# Questions about a minibinder for a DUF4258 domain protein

What is the target? It is a DUF4258 domain-containing protein from the Patescibacteria group; DUF marks a domain of unknown function. The sequence used here may be only one domain of it.

Target sequence: MKSFKYPKNSQDIVWTKNAKEKMRFYNLSESRLKKILFNPERKEKGIALGTIAVMQTTGSPKHPTEIWLMYQEINNKKKIIAVWRYPGKSPIPFDWGQTPETDLRKAA

What is the binder? It is a 75-residue minibinder, and it is the first parent sequence.

Starting sequence: SAADELMSRLDKIAKMNPGSKEFQEKLVAAGKFVVRALREGKLTEDEVVKILDKYDAYPRMANNLYLVVEVWKEQ

Structure prediction before any mutation:
């Protein structure tokens, strides 16, 4: 039985506890996720200010799956907050760019 | 309880098409609820994460709320 190799923080990327736990759960390597970060097929805004979700398709044309990660841009670094696998093709979201974002600094 | 209310909101959102406007509106409202509950001490970060872990079948919903928790922690 092999242990999972957890990523280390770098100059450019910070991995949260949740991201590392989900990497283990979904068996997603740091190398695979970096490919998505630097060459995403699709980008979506997250509901929290300054957050971005990115993905790539994997699997076969008959049995597609997606690999996703979400991050926040902070001080020229990408803080990785969530990762997951989606079976099949996820629906295209309603235009998140035109809806109010959660501004946590102003929420009373 | 705030935990029961969060789960009630998530159960309703989970039934929606994740690409719909209604999903997005209710998800943003749930995010605001989470922020208020954390600030008022009615929920802890760990309690929110434990609840969200029950919704791994609904990743667009659950992972957007993980984002809310992480961004809140940096204030």
């Amino acid at each position: 039985m092999k242990s999972f190799k957890y990523p280390k923080n770098s100059q450019d990327i910070v991995w949260t506890k949740n991201a590392k736990e989900k990497m283990r759960f979904y068996n997603l390597s740091e190398s695979r996720l970096k490919k998505i970060l630097f060459n995403p097929e699709r980008k979506e805004k997250g509901i929290a200010l300054g957050t971005i979700a990115v993905m790539q398709t994997t699997g076969s044309p008959k049995h597609p799956t997606e690999i996703w990660l979400m991050y926040q841009e902070i001080n020229n670094k990408k803080k990785i907050i969530a990762v997951w696998r989606y079976p099949g093709k996820s629906p295209i979201p309603f235009d998140w760019g035109q809806t109010p974002e959660t501004d946590l600094r102003k929420a009373a | 309880s705030a935990a029961d209310e969060l789960m009630s909101r998530l159960d309703k959102i989970a039934k929606m098409n994740p690409g719909s406007k209604e999903f997005q509106e209710k998800l943003v409202a749930a995010g605001k609820f989470v922020v208020r509950a954390l600030r008022e001490g009615k929920l802890t970060e760990d309690e929110v994460v434990k609840i969200l872990d029950k919704y791994d079948a609904y990743p667009r919903m659950a992972n957007n709320l993980y984002l809310v928790v992480e961004v809140w922690k940096e204030q």

How firm is the evidence? The structures are computed models, and whether each change helps or hurts binding is likewise a computed prediction that no experiment has confirmed.

Where does the binder sit? The modelled site on the target mixes several surfaces. Strand residues M70, I81, W84 and Y86 offer apolar and aromatic area, I47 and A48 lie in a loop, and P91 and F94 lie in another. Charged residues E21, K22, E44 and K79 are spread among them, and L104 to A108 lie at the C-terminal end. The binder meets this site mainly with its second and fourth helices.

## 1. Positions 59 and 63

What follows from P to E at position 59 together with N to D at position 63, both in the binder's helix 4? The pair is predicted to be severely damaging, so the parent sequence stays as it is. In the parent, P59 rests on target W84 and Y86, while N63 touches M70, A82 and W84. With both substitutions, the model finds no reliable placement for the binder. A likely reason is that two new negative charges face a largely apolar, aromatic patch, though the pair cannot show which one matters more.

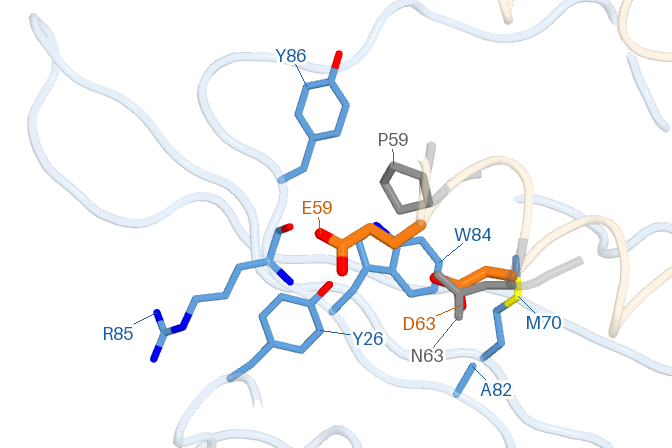
Close-up of P59E and N63D laid onto the earlier design's pose, with the old side chains gray, the new ones orange and target residues Y26, M70, A82, W84, R85 and Y86 blue. These views use one predicted model apiece and draw its polar contacts as dashes; the text follows the consensus of the predictions, so the two can differ.

## 2. Positions 17 and 74

What do N to H at position 17, in a loop, and E to S at position 74, near the end of helix 4, do together? They are predicted to strengthen binding, and both pass into the parent sequence. H17 now rests against target P91, which N17 hardly reached. S74 gives up the salt bridge that E74 made with K79, but E70 still pairs with that lysine. The larger histidine ring may account for the new contact with proline; how the gain divides between the two substitutions is unknown.

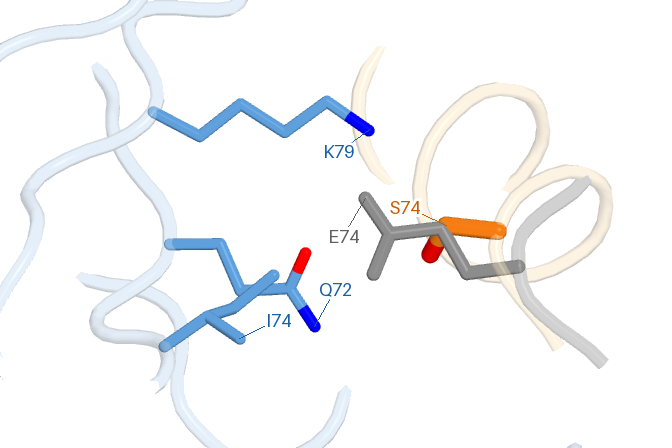
Close-up of E74S, with target residues Q72, I74 and K79.

## 3. Position 53

What does D to R at position 53, in helix 3, do? This charge reversal is predicted to be advantageous, and it joins the parent sequence. D53 had formed a salt bridge with target K22, whereas R53 has no lasting contact in this model. Binder D56 pairs with K22 instead, and R39 adds a hydrogen bond to the backbone of R105. The lysine therefore keeps an acidic partner, which may explain why losing D53 is affordable, but not why the design improves.

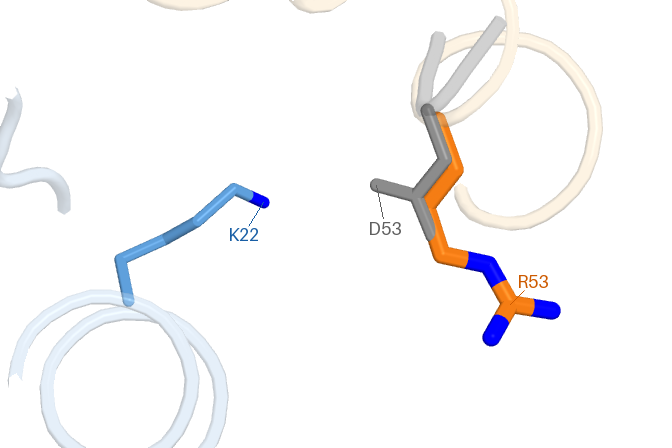
Close-up of D53R, with target residue K22.

## 4. Positions 24 and 66

What if Q becomes L at position 24, in helix 2, while Y becomes R at position 66, in helix 4? This design is predicted to bind far more weakly, and the parent sequence is kept. There, Q24 lies against target F94, and Y66 lies against N18 and hydrogen-bonds to K22. The new design has no dependable modelled pose, so its own contacts cannot be read. Either substitution could be responsible.

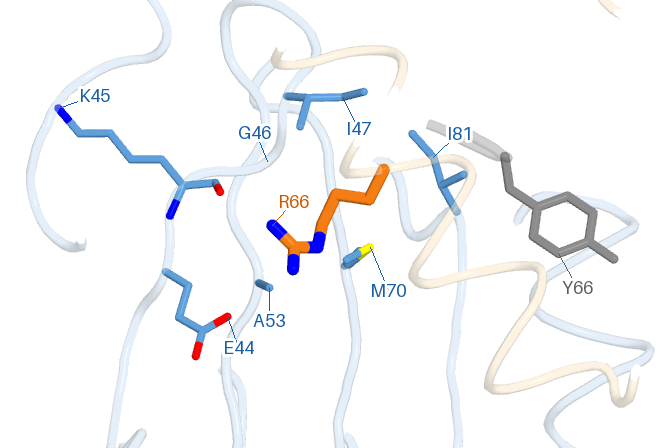
Close-up of Y66R laid onto the earlier design's pose, with target residues E44, K45, G46, I47, A53, M70 and I81.

## 5. Position 66 alone

Does Y to R at position 66 have the same effect by itself? It is predicted to be severely damaging on its own, so Y66 remains. Once more the model cannot place the binder reliably. Arginine removes the aromatic ring and its hydroxyl group, and it brings a positive charge to a spot where the tyrosine had been bonded to a lysine, K22. Repulsion between like charges is a plausible part of the cost.

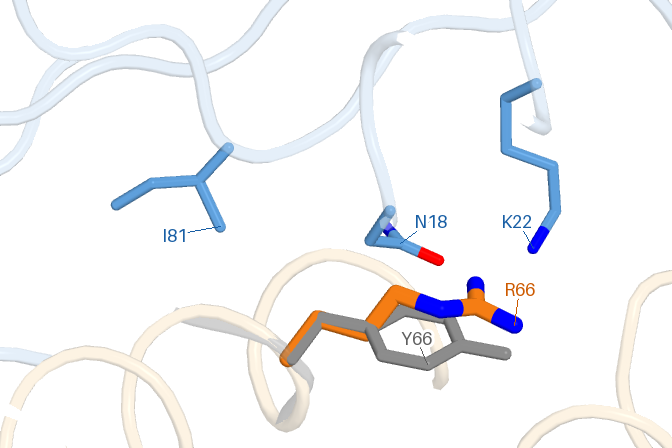
Close-up of Y66R laid onto the earlier design's pose, with target residues N18, K22 and I81.

## 6. Positions 31 and 66

Would an uncharged replacement fare differently, with Y to L at position 66 and G to M at position 31 in helix 2? This design too is predicted to be strongly damaging, and it is not adopted. M31 gains packing against target L104, but L66 only grazes N18 and I81 and cannot hydrogen-bond to K22. Elsewhere, K21 loses F94 and V68 loses I47. Leucine lacks the polar group of tyrosine, which may contribute, though the share due to G31M is not isolated.

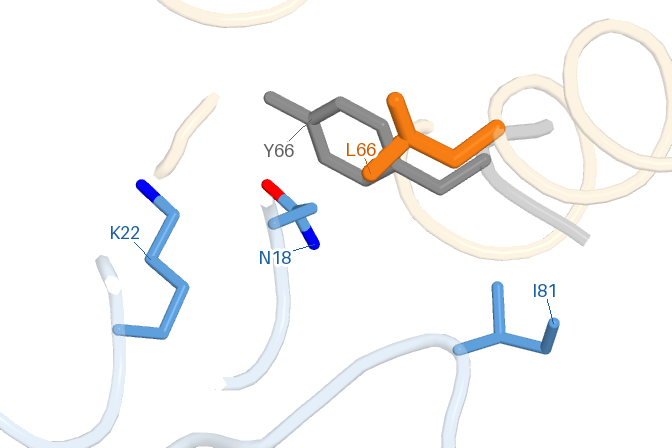
Close-up of Y66L, with target residues N18, K22 and I81.

## 7. Position 24 alone

What does Q to L at position 24 do without any change at position 66? Alone, it is predicted to weaken binding severely, and Q24 stays in the parent sequence. Each half of the earlier pair is therefore harmful by itself. Q24 packs against target F94, a neighbor that might be expected to accept leucine. With no trustworthy pose for the variant, the contacts do not explain the loss.

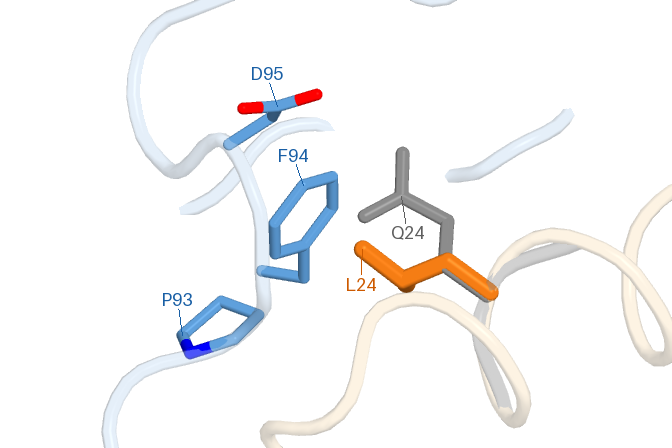
Close-up of Q24L laid onto the earlier design's pose, with target residues P93, F94 and D95.

## 8. Position 67

What happens when L becomes G at position 67, in helix 4? The substitution is predicted to be advantageous, and G67 enters the parent sequence. This is surprising, because L67 packs on target T51, M70 and I81, while G67 makes only slight contact there. N63 also loses M70, although S74 gains a hydrogen bond to Q72. Relief of crowding is one possible reason, but the listed contacts do not establish it.

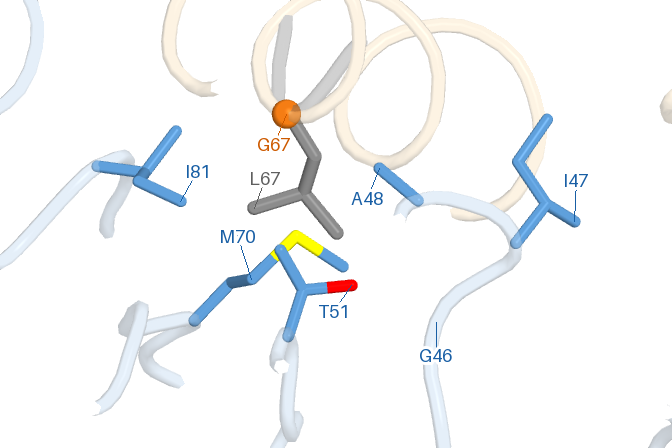
Close-up of L67G, with target residues G46, I47, A48, T51, M70 and I81.

## 9. Positions 60 and 71

Can R to M at position 60 and V to I at position 71, both in helix 4, be combined? The pair is predicted to be damaging, and the parent sequence is unchanged. R60 forms a salt bridge with target E44 and a hydrogen bond to the backbone of P91, despite lying near the like-charged R42. M60 instead packs on W68, W84 and Y86, while I71 keeps A48 and Q72 and adds T51. Apolar packing may not repay the lost charge pairing, but the two substitutions are not separated.

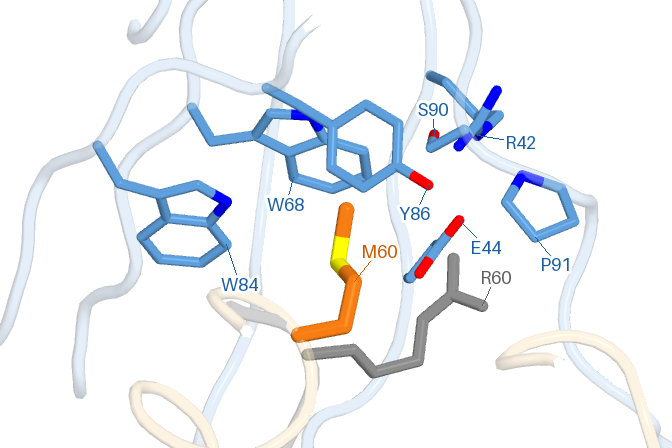
Close-up of R60M, with target residues R42, E44, W68, W84, Y86, S90 and P91.

## 10. Position 70

Does shortening the acid matter, with E to D at position 70 in helix 4? It is predicted to be tolerated, with binding about level, and E70 is retained. D70 keeps the salt bridge with target K79 and the packing on I81, but loses contact with T16. The preserved negative charge probably explains the small effect.

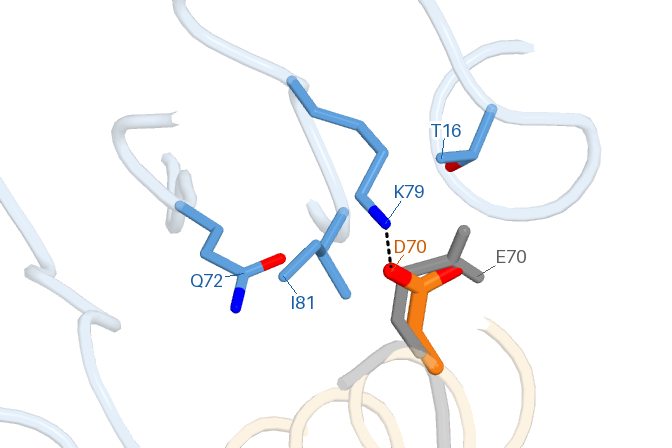
Close-up of E70D, with target residues T16, Q72, K79 and I81.

## 11. Position 39

What does R to K at position 39, in helix 2, do? Little change is predicted, so the substitution counts as tolerated and is not carried forward. R39 hydrogen-bonds to the backbone of target R105 and A107; K39 loses both and just brushes A108. Those bonds seem to add little to predicted binding, though lysine does keep the positive charge.

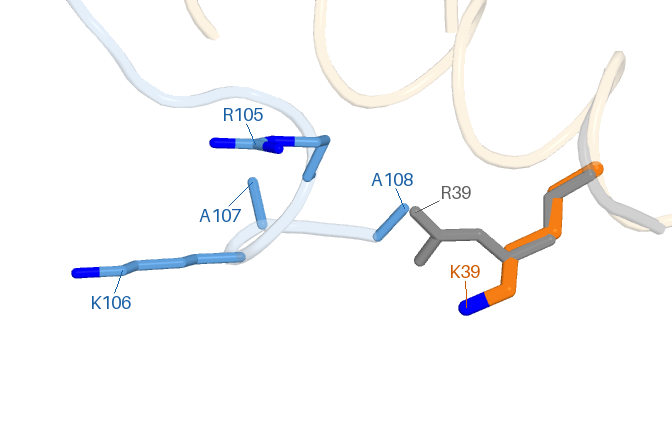
Close-up of R39K, with target residues R105, K106, A107 and A108.

## 12. Position 21

How does K to N at position 21, at the start of helix 2, fare? It is predicted to weaken binding, and K21 is kept. K21 packs on target F94, whereas N21 makes only marginal contact with it. Asparagine's shorter side chain plausibly covers less of the aromatic ring.

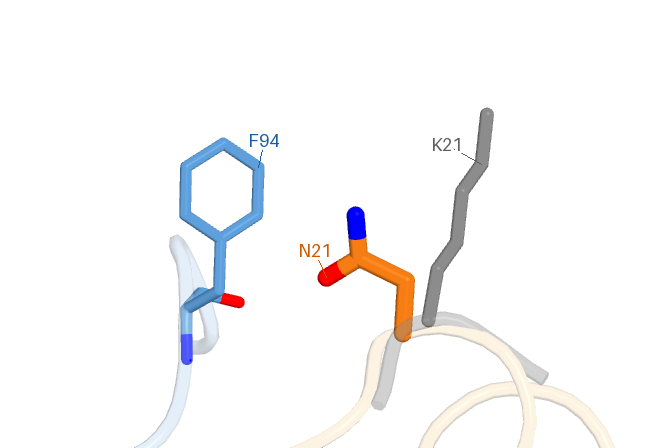
Close-up of K21N, with target residue F94.

## 13. Positions 21 and 67

What if K becomes L at position 21 and G becomes W at position 67? Together they are predicted to be severely damaging, and neither is adopted. L21 has no stable target contact. W67 packs on A48, T51, Q72, I81 and L104, yet V68 loses I47 and V71 loses A48. The bulky tryptophan may displace its neighbors, but the loss at position 21 could also contribute.

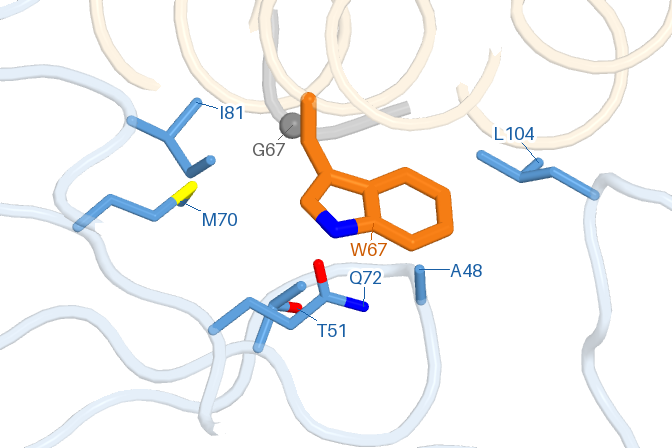
Close-up of G67W, with target residues A48, T51, M70, Q72, I81 and L104.

## 14. Position 36

Can an aromatic residue stand in at position 36, in helix 2, through R to Y? Yes: it is predicted to be tolerated, with no clear gain, and R36 stays. R36 packs on target A108, while Y36 has no lasting contact and K32 loses L104. The A108 contact appears to be worth little.

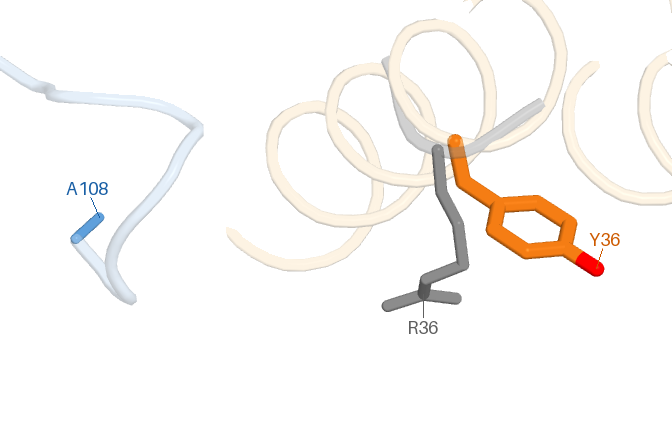
Close-up of R36Y, with target residue A108.

## 15. Position 65

What does L to M at position 65, in helix 4, change? Predicted binding stays essentially level, and L65 is retained. Both side chains are apolar and barely meet target I47, which fits the small effect.

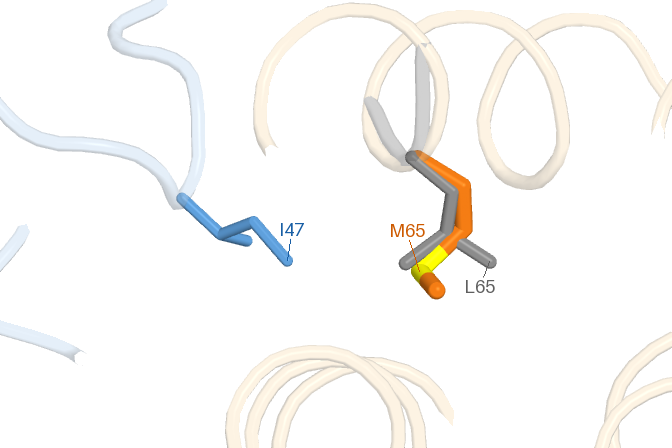
Close-up of L65M, with target residue I47.

## 16. Position 36 again

Does R to K at position 36, which preserves the charge, behave differently from tyrosine? It is likewise predicted to be tolerated, and the parent sequence stands. K36 loses A108, K32 loses L104, and R39 loses its bond to the backbone of R105. Neither the charge nor the contact at position 36 seems critical.

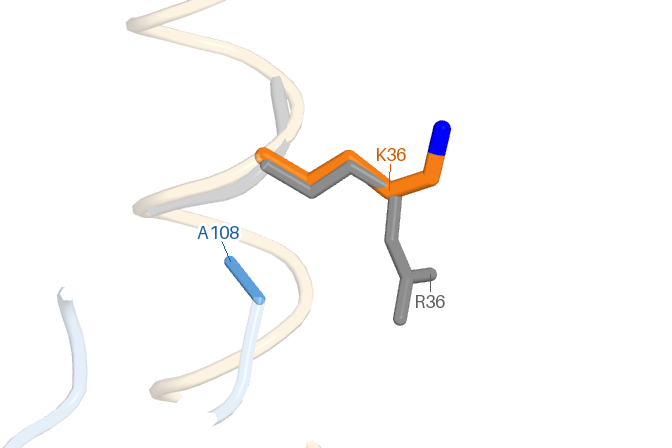
Close-up of R36K, with target residue A108.

## 17. Position 59 alone

What does P to Q at position 59 do? It is predicted to be neutral overall, and P59 remains. Q59 still packs on target W84 and Y86 and adds hydrogen bonds to Y26 and the backbone of R85, while R39 and Q75 each lose a contact with R105. An uncharged polar side chain seems acceptable beside these aromatics.

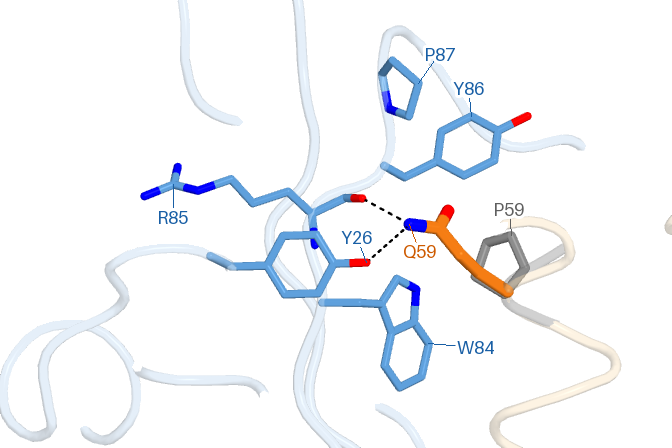
Close-up of P59Q, with target residues Y26, W84, R85, Y86 and P87.

## 18. Positions 64 and 75

What follows from N to R at position 64, in helix 4, with Q to A at position 75, at the C-terminal end? The pair is predicted to be damaging, and the parent sequence is kept. R64 gains a salt bridge with target E44 and a hydrogen bond to the backbone of K45, but loses N64's bond to the backbone of I47. A75 loses R105. The lost bond at I47 may matter, yet the contacts do not settle the cause.

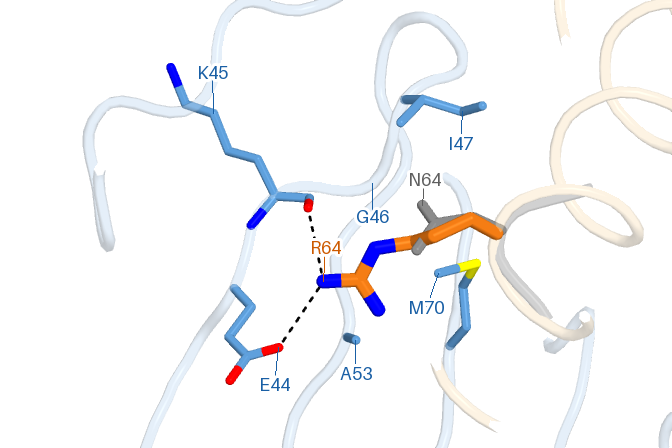
Close-up of N64R, with target residues E44, K45, G46, I47, A53 and M70.

## Which design comes out best?

The best design carries N17H, D53R, L67G and E74S, and is predicted to bind far more strongly than the starting sequence. In its final model, R53 forms a salt bridge with target E21 and D56 holds K22.

Final sequence: SAADELMSRLDKIAKMHPGSKEFQEKLVAAGKFVVRALREGKLTEDEVVKILRKYDAYPRMANNLYGVVEVWKSQ

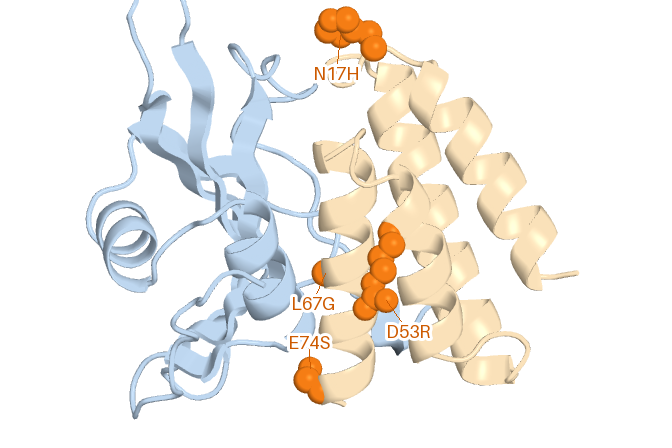
The whole final complex, with the target pale blue, the binder pale orange and the side chains that differ from the start shown as orange spheres.

## What does this target want from a binder?

The predictions most clearly favor tyrosine at position 66, where it meets N18 and K22: arginine fails alone, and leucine fails in a pair. They also favor glutamine at position 24 and a long, positively charged lysine at position 21, both beside F94. Leucine is harmful at 24 alone, asparagine is harmful at 21 alone, and leucine at 21 appears only in a failed pair.

Beside W84 and Y86, position 59 accepts proline or glutamine, while glutamate fails in company with N63D. Position 70 suits an acid facing K79, long or short. Arginine at 53 is favored, with D56 left to pair with K22. At 67, glycine is favored over leucine, and tryptophan is best avoided, though it was tried only alongside K21L.

Some lessons are looser. R60 opposite E44 and N64 at the I47 backbone look worth keeping, but each was changed only within a pair. H17 against P91 and S74 near Q72 arrived together, so their separate value is open. Positions 36, 39 and 65 tolerate the substitutions tried there, which makes them freer places to vary.

The broader caution is that more contact does not guarantee a better prediction: tryptophan at 67 and arginine at 64 both gain contacts in designs that are predicted to bind less well.